# Fitting a nanobody to a helix-turn-helix protein

The surface we are looking at belongs to a helix-turn-helix domain protein from Alphaproteobacteria. Our starting nanobody covers a loop and a neighbouring helix face, both largely nonpolar. All the structures and binding outcomes here are computer predictions, and none has been measured.

Target sequence: MGTPARHRVLPPPTARLLSRPEAAAYAGVSPTTFDRMMGDGFMPGPKKVYGRVLWDVRALDAAIDCLPGDGMSTEGVDTVSNDWD

Starting nanobody: QVQLQQSGGGLVQAGGSLRLSCAASGRTSSILQIGWFRQAPGKEREFVGGIHLVEGTTTYADSVRGRFTISRDDAKATVYLQMNSLKPEDTAVYYCATSRYFRMVTSESDYDIWGQGTQVTVSS

Modelled complex:
């Protein structure tokens, strides 16, 4: 996109399923930290899709919104993708 | 800041049915699961069942499996506990609650925000 970041471009399609490095980056953490968060019960586990191990973006969004801090939003930013939006 | 408002409950004959409601308000987008608990007089609070609002799965305690069903109305941000084939031992104060865990949890210590409770009394 050569246009200045005035955001005139429609949002690009976002993959609904992310690899482990992509899921970690999406959450803004290292893959190791992401694994710990899963082990602690605060991040979703992966799906197995055609032999691939992938994470659902909607599940990641929901989990991120509930991470410890104030219990609602880690940054006060993103709408959580659950059925009650 | 999430609030849970309960409704339903009351007196019902054994073998009857009753539906409890748990309406969420506030920042409902951060609710990952709703669990139902009950506390009979002189007993500890026990898990009845729960629903994971992102994955859509439900879990039930053995004592209510097959008789109780959890459902949701997303437009109203409300979860229901449908109780069928009620028995006198189901008499208790029923509570709904939420947890910050993504993993489905069944211990009351893992739930953070609680509704006010509603009495269910099953007459023999």
């Amino acid at each position: 996109m050569g246009t200045p970041a005035r955001h005139r471009v429609l949002p690009p399609p976002t993959a609904r399923l992310l690899s482990r490095p992509e899921a970690a980056a999406y959450a803004g953490v290292s893959p190791t930290t992401f694994d710990r968060m899963m082990g602690d019960g605060f991040m979703p586990g992966p799906k197995k899709v055609y032999g691939r191990v992938l994470w659902d973006v909607r599940a990641l969004d929901a989990a991120i919104d509930c991470l410890p801090g104030d219990g609602m939003s880690t940054e006060g930013v993103d709408t959580v993708s659950n059925d009650w939006d | 800041q999430v609030q849970l408002q309960q409704s339903g409950g009351g007196l019902v004959q054994a073998g009857g049915s009753l539906r409890l409601s748990c309406a969420a308000s506030g920042r409902t987008s951060s609710i990952l699961q709703i669990g139902w608990f009950r506390q009979a007089p002189g007993k500890e609070r026990e898990f009845v069942g729960g629903i994971h609002l992102v994955e859509g799965t439900t879990t039930y305690a053995d004592s209510v499996r097959g008789r109780f069903t959890i459902s949701r109305d997303d437009a109203k941000a409300t979860v229901y506990l449908q109780m069928n084939s009620l028995k006198p031992e189901d008499t208790a104060v029923y509570y709904c609650a939420t947890s910050r865990y993504f993993r489905m949890v069944t211990s009351e210590s893992d739930y953070d925000i609680w509704g006010q409770g509603t009495q269910v009394t099953v007459s023999s």

Numbering runs sequentially along each chain, without an antibody scheme. The nanobody's CDR3 meets the target loop at G41 to P44 and reaches the helix at A59 and A63, while CDR1 and CDR2 meet that helix around A62 and C66. Every mutation is in the nanobody, and each design is built on and compared with the best so far, the working design.

## S30I and F102K

S30, in CDR1, grazes the target's C66. F102, in CDR3, packs against target F42, M43, P44, A59 and A63, and its backbone hydrogen-bonds to G41's. The modelled interaction gets much weaker, with no reliable pose. A charged lysine probably suits that nonpolar patch poorly, though S30I may contribute.

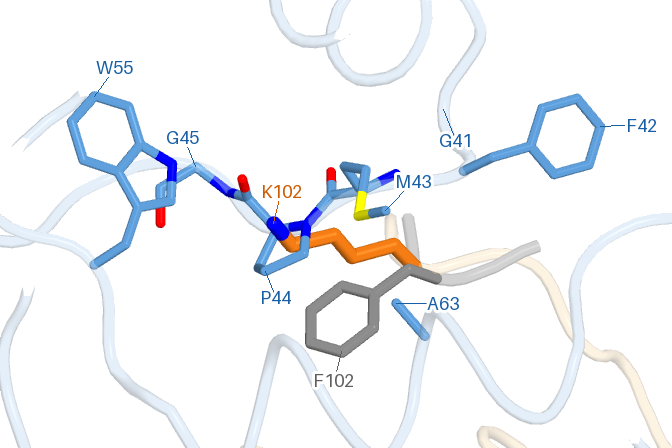
F102K beside target G41 to P44 and A63, with the old side chain gray, the new one orange and target residues blue. Each close-up shows one of several predicted models, with close polar atoms joined by dashes; a bond that most other predictions lack is treated as absent in the text.

## S30R and L53M

Again we change S30, at the edge of target C66, now with CDR2's L53, which has no steady contact. The modelled interaction gets stronger, and this becomes the working design. R30 brushes target D65 and C66, while M53 finds no steady partner. Arginine may suit the acidic surroundings, but such light contacts explain little.

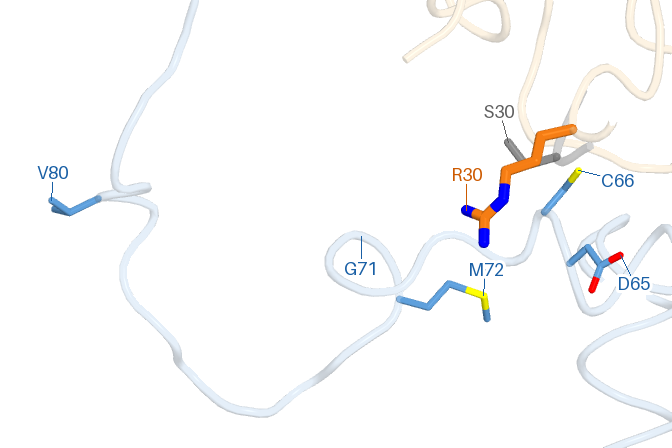
S30R near target D65 and C66.

## R30M and L32W

R30 skims target D65 and C66, and L32, also in CDR1, packs on A62 and C66. The result is a far weaker modelled interaction and no dependable pose. Tryptophan may crowd the helix, and losing the positive charge could also matter.

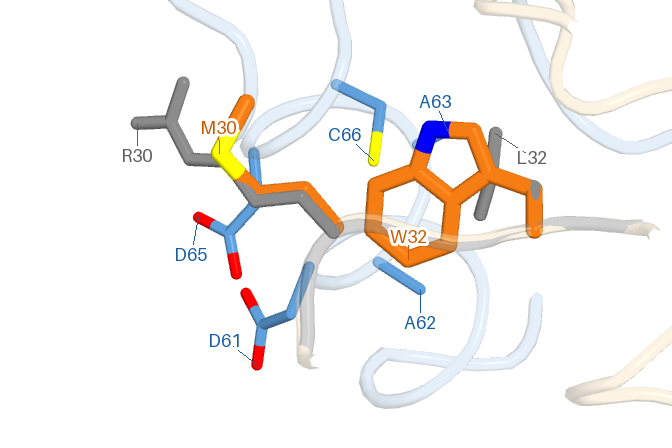
R30M and L32W by target A62, D65 and C66.

## S29N, Y101M, F102W and M104L

S29 and M104 have no steady contacts. Y101 rests on target G41 and F42, and F102 covers M43, P44, A59 and A63. Together these mutations strengthen the modelled interaction, so we keep all four.

M101 and W102 retain those contacts, N29 grazes target D65 and C66, and L104 stays free. The pose shifts, and the nanobody's R100 leaves target P68 to pack on C66 and hydrogen-bond to L67's backbone. The larger ring or this reseating may help, but we cannot credit any single mutation.

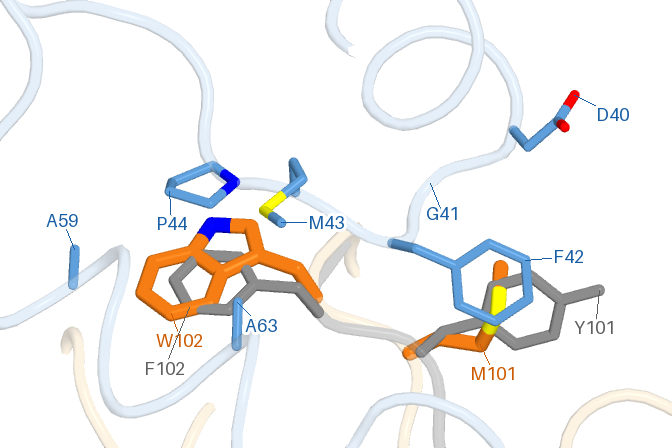
F102W and Y101M against target G41 to P44, A59 and A63.

## N29D and R100D

N29 lightly touches target D65 and C66, while R100 engages C66 and L67. The modelled interaction weakens sharply, leaving no trustworthy pose. Aspartate cannot replace arginine's hydrogen-bond donors, and the added negative charges are probably unwelcome near target D65.

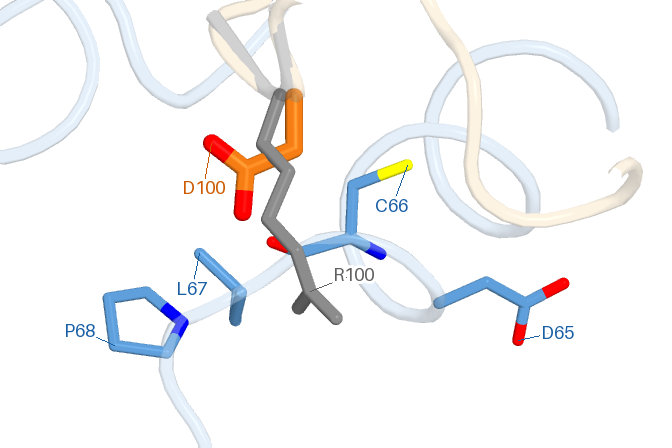
R100D beside target C66, L67 and P68.

## N29S, R30S, M101Y and W102F

These restore starting residues. N29 and R30 border target D65 and C66, M101 lies on G41 and F42, and W102 fills the patch around P44. We get a much weaker modelled interaction.

Both serines graze only target C66, Y101 adds D40, and F102 lacks the M43 contact. As the pose shifts, the nanobody's V54 gains packing on target A62, but R100 loses C66 and L67, and R103 loses its hydrogen bond to G39's backbone. The replaced residues seem, as a group, to position those arginines.

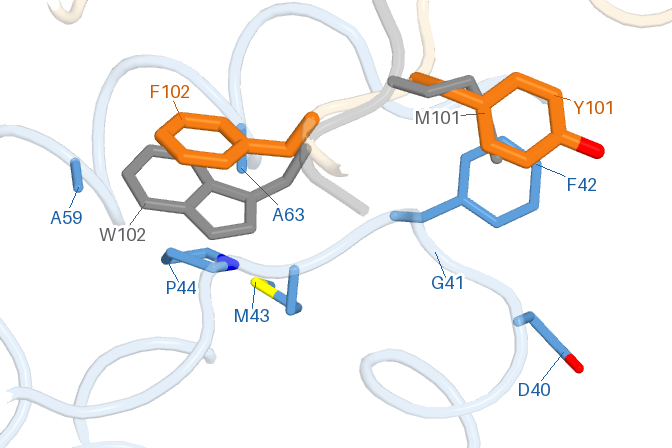
W102F and M101Y near target D40 to P44, A59 and A63.

## L32I and W102L

L32 sits on target A62 and C66, and W102 on M43, P44, A59 and A63. Here the modelled interaction becomes far weaker, and no convincing pose emerges. Both replacements are hydrophobic, so shape probably matters: leucine lacks a broad ring, and isoleucine branches closer to the backbone.

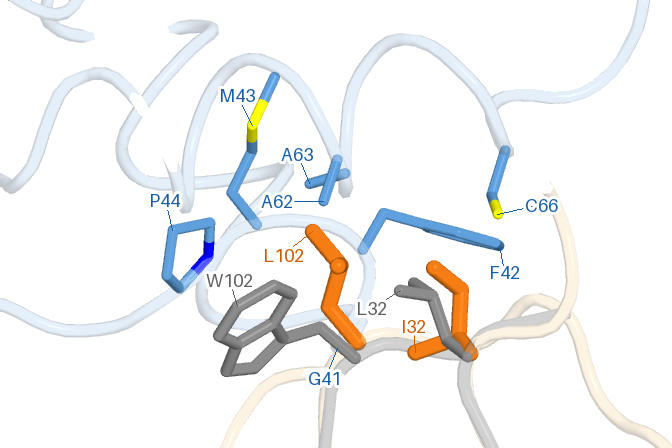
W102L and L32I facing target M43, P44, A62, A63 and C66.

## V54F and W102Y

V54, in CDR2, only just reaches target A62, while W102 spans M43, P44, A59 and A63. The modelled interaction grows stronger, and both mutations join the working design.

In a shifted pose, F54 packs on target R58, A59 and A62, and Y102 keeps tryptophan's contacts, including the backbone bond to G41. Small alanines leave room for a ring to lie against the helix, a plausible source of the gain, although Y102 may share the credit.

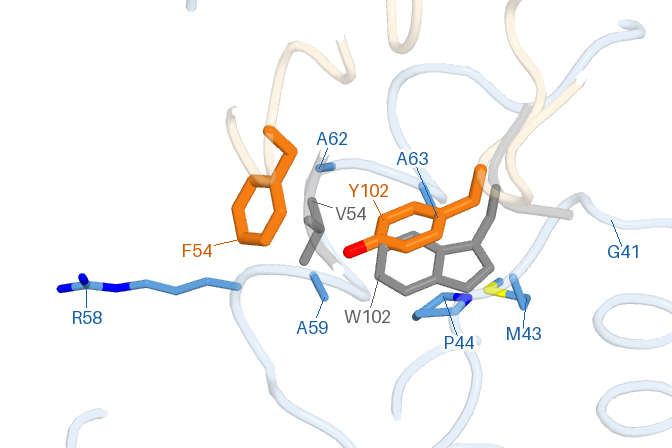
W102Y and V54F against target M43, P44, R58, A59, A62 and A63.

## G26L, R27Q, L32E and F54Q

In CDR1, G26 grazes V80 and S81 in the target's tail, and R27 forms a salt bridge with D78. L32 and F54 cover the target helix from R58 to C66. This set greatly weakens the modelled interaction and yields no reliable pose. Removing a salt bridge while making two hydrophobic contacts polar offers several possible causes.

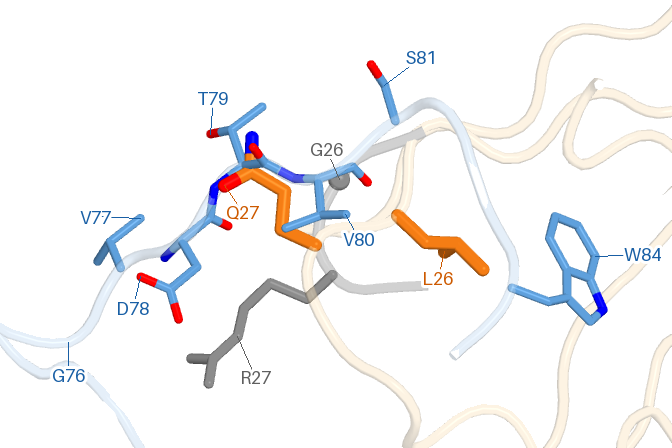
R27Q and G26L near target D78, V80 and S81.

## L32F and Y102K

L32 contacts target A62 and C66, and Y102 occupies the patch around P44. The modelled interaction is much weaker, without a settled pose. Lysine again brings charge to a nonpolar site, and phenylalanine may be too bulky at 32.

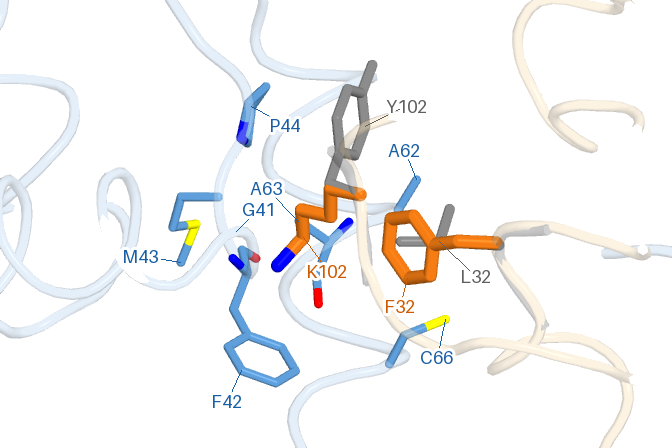
Y102K and L32F by target M43, P44, A62, A63 and C66.

## G26S, R27S, N29D and F54V

G26 skirts target V80 and S81, R27 pairs with D78, N29 brushes D65, C66 and D85, and F54 covers R58, A59 and A62. The change makes the modelled interaction far weaker.

Neither serine holds a contact, D29 grazes target D65 and C66, and V54 reaches only A62. With the pose shifted, the nanobody's R30 and R100 lose salt bridges to target D70, and R100 loses its bond to L67. Poorer charge pairing and reduced packing probably both count.

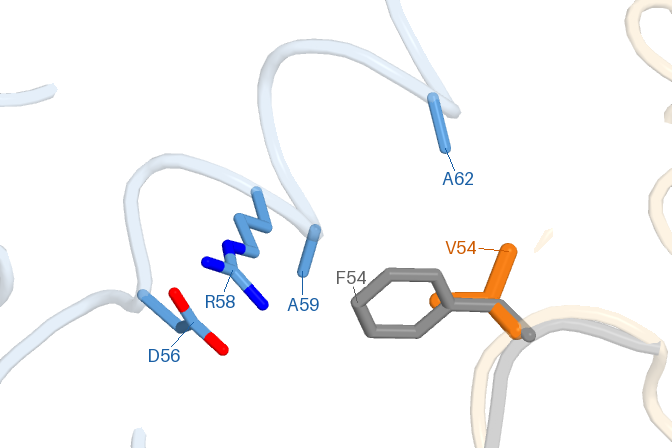
F54V beside target R58, A59 and A62.

## M53L and F54G

M53 now packs on the target's W84, and F54 on R58, A59 and A62. The modelled interaction gets considerably weaker. L53 still meets W84, but G54 has no steady contact, and the nanobody's L32 slips off target A62. The missing ring is the likelier cause.

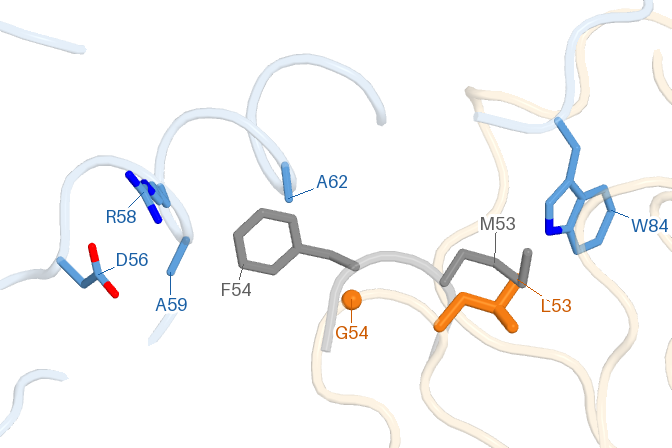
F54G and M53L with target R58, A59, A62 and W84.

## L32V and R103A

L32 packs on target A62 and C66. R103, in CDR3, hydrogen-bonds to the backbones of target G39 and G41 and packs on G41. A far weaker modelled interaction follows, with no dependable pose. Both side chains get shorter, so valine may miss the helix and alanine may leave G39 unpartnered.

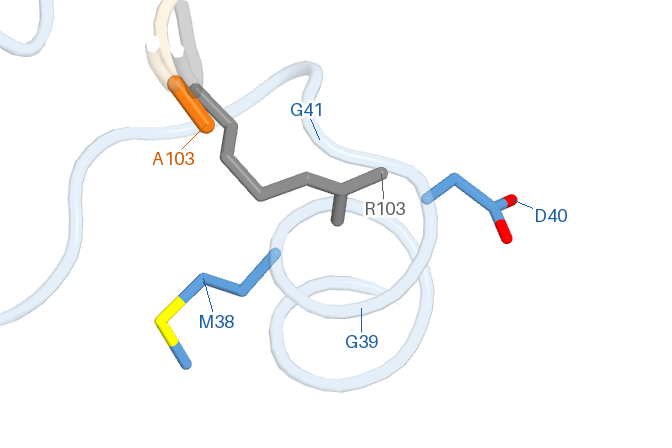
R103A near target G39 and G41.

## I31M and R103Q

I31, in CDR1, just brushes target C66, while R103 holds G39 and G41. The modelled interaction weakens greatly, and the pose is uncertain. Glutamine can donate hydrogen bonds but may lack arginine's reach or charge; I31M could also disturb its loop.

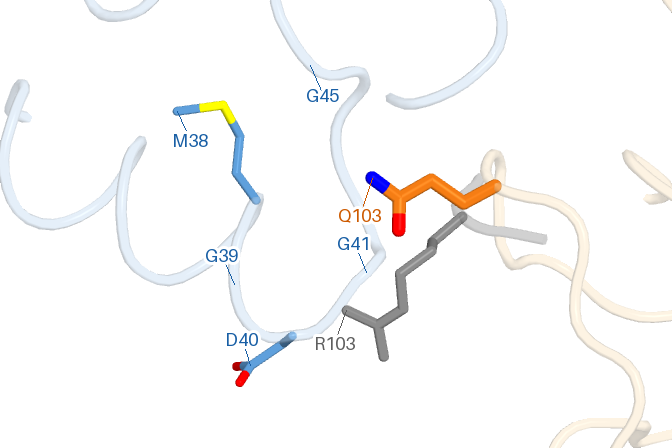
R103Q beside target G39 and G41.

## N29P and R100L

N29 grazes target D65, C66 and D85. R100 packs on target C66, hydrogen-bonds to the C66 and L67 backbones, and forms a salt bridge with D70. Much weaker is the verdict on the modelled interaction, with no credible pose. Leucine cannot supply those polar bonds, and proline may distort CDR1.

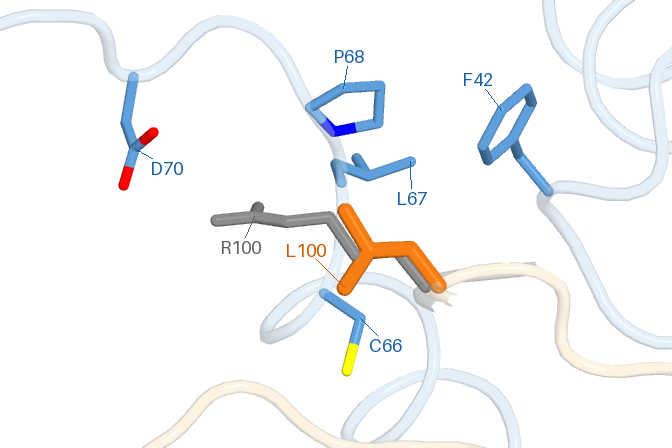
R100L by target C66, L67 and D70.

## I31L and Y102N

I31 lies at the edge of target C66, and Y102 covers M43, P44, A59 and A63. The modelled interaction comes out far weaker, lacking a reliable pose. Small, polar asparagine probably leaves that patch uncovered, though I31L is not tested alone.

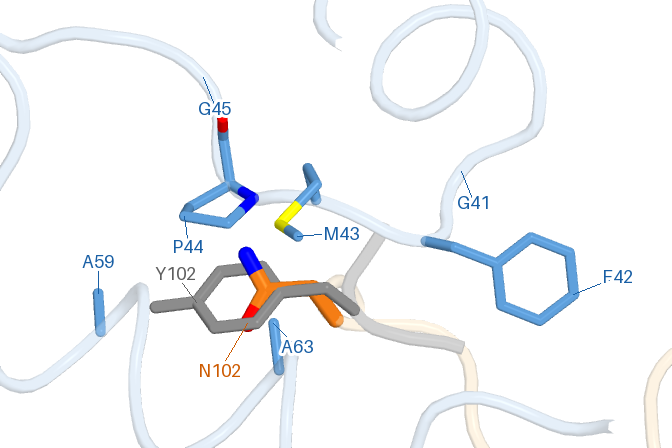
Y102N facing target M43, P44, A59 and A63.

## G26L and Y102D

G26 skims target V80 and S81, and Y102 bridges the loop and helix. With these mutations the modelled interaction gets much weaker, and no firm pose appears. Burying aspartate is likely costly, and leucine may restrict a bend that glycine allows.

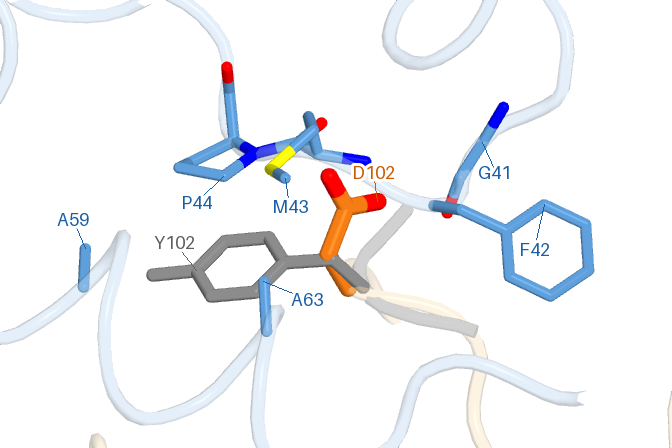
Y102D near target M43, P44, A59 and A63.

## What this target wants

The best design overall carries S29N, S30R, L53M, V54F, Y101M, F102Y and M104L. Its modelled interaction is far stronger than the starting one, though the predicted interface is only moderately certain.

Final nanobody: QVQLQQSGGGLVQAGGSLRLSCAASGRTNRILQIGWFRQAPGKEREFVGGIHMFEGTTTYADSVRGRFTISRDDAKATVYLQMNSLKPEDTAVYYCATSRMYRLVTSESDYDIWGQGTQVTVSS

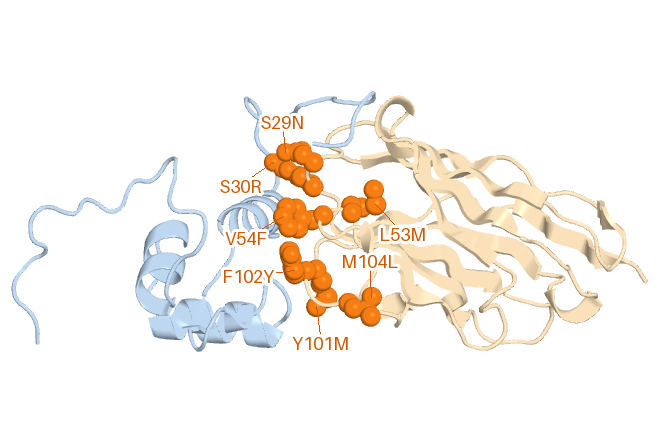
The final complex, with the target pale blue, the nanobody pale orange and side chains that differ from the start as orange spheres.

Mutations always come in groups here, so preferences at single positions are inferences. The predictions favor an aromatic ring at nanobody position 102, over target M43, P44, A59 and A63, and phenylalanine at 54, against R58, A59 and A62. They favor leucine at 32, on target A62 and C66, where every design with a substitute fares much worse.

Around this core, they favor arginines: nanobody R27 for target D78, R30 and R100 for D70, and R100 and R103 for the target's exposed backbone. The nanobody's M101 covers target G41 and F42, while A24, T28, I34, M53 and A77 gather around the target's W84.

The predictions argue against a nonaromatic residue at nanobody position 102, a small one at 54, removing those arginines, or adding negative charge beside the target's aspartates.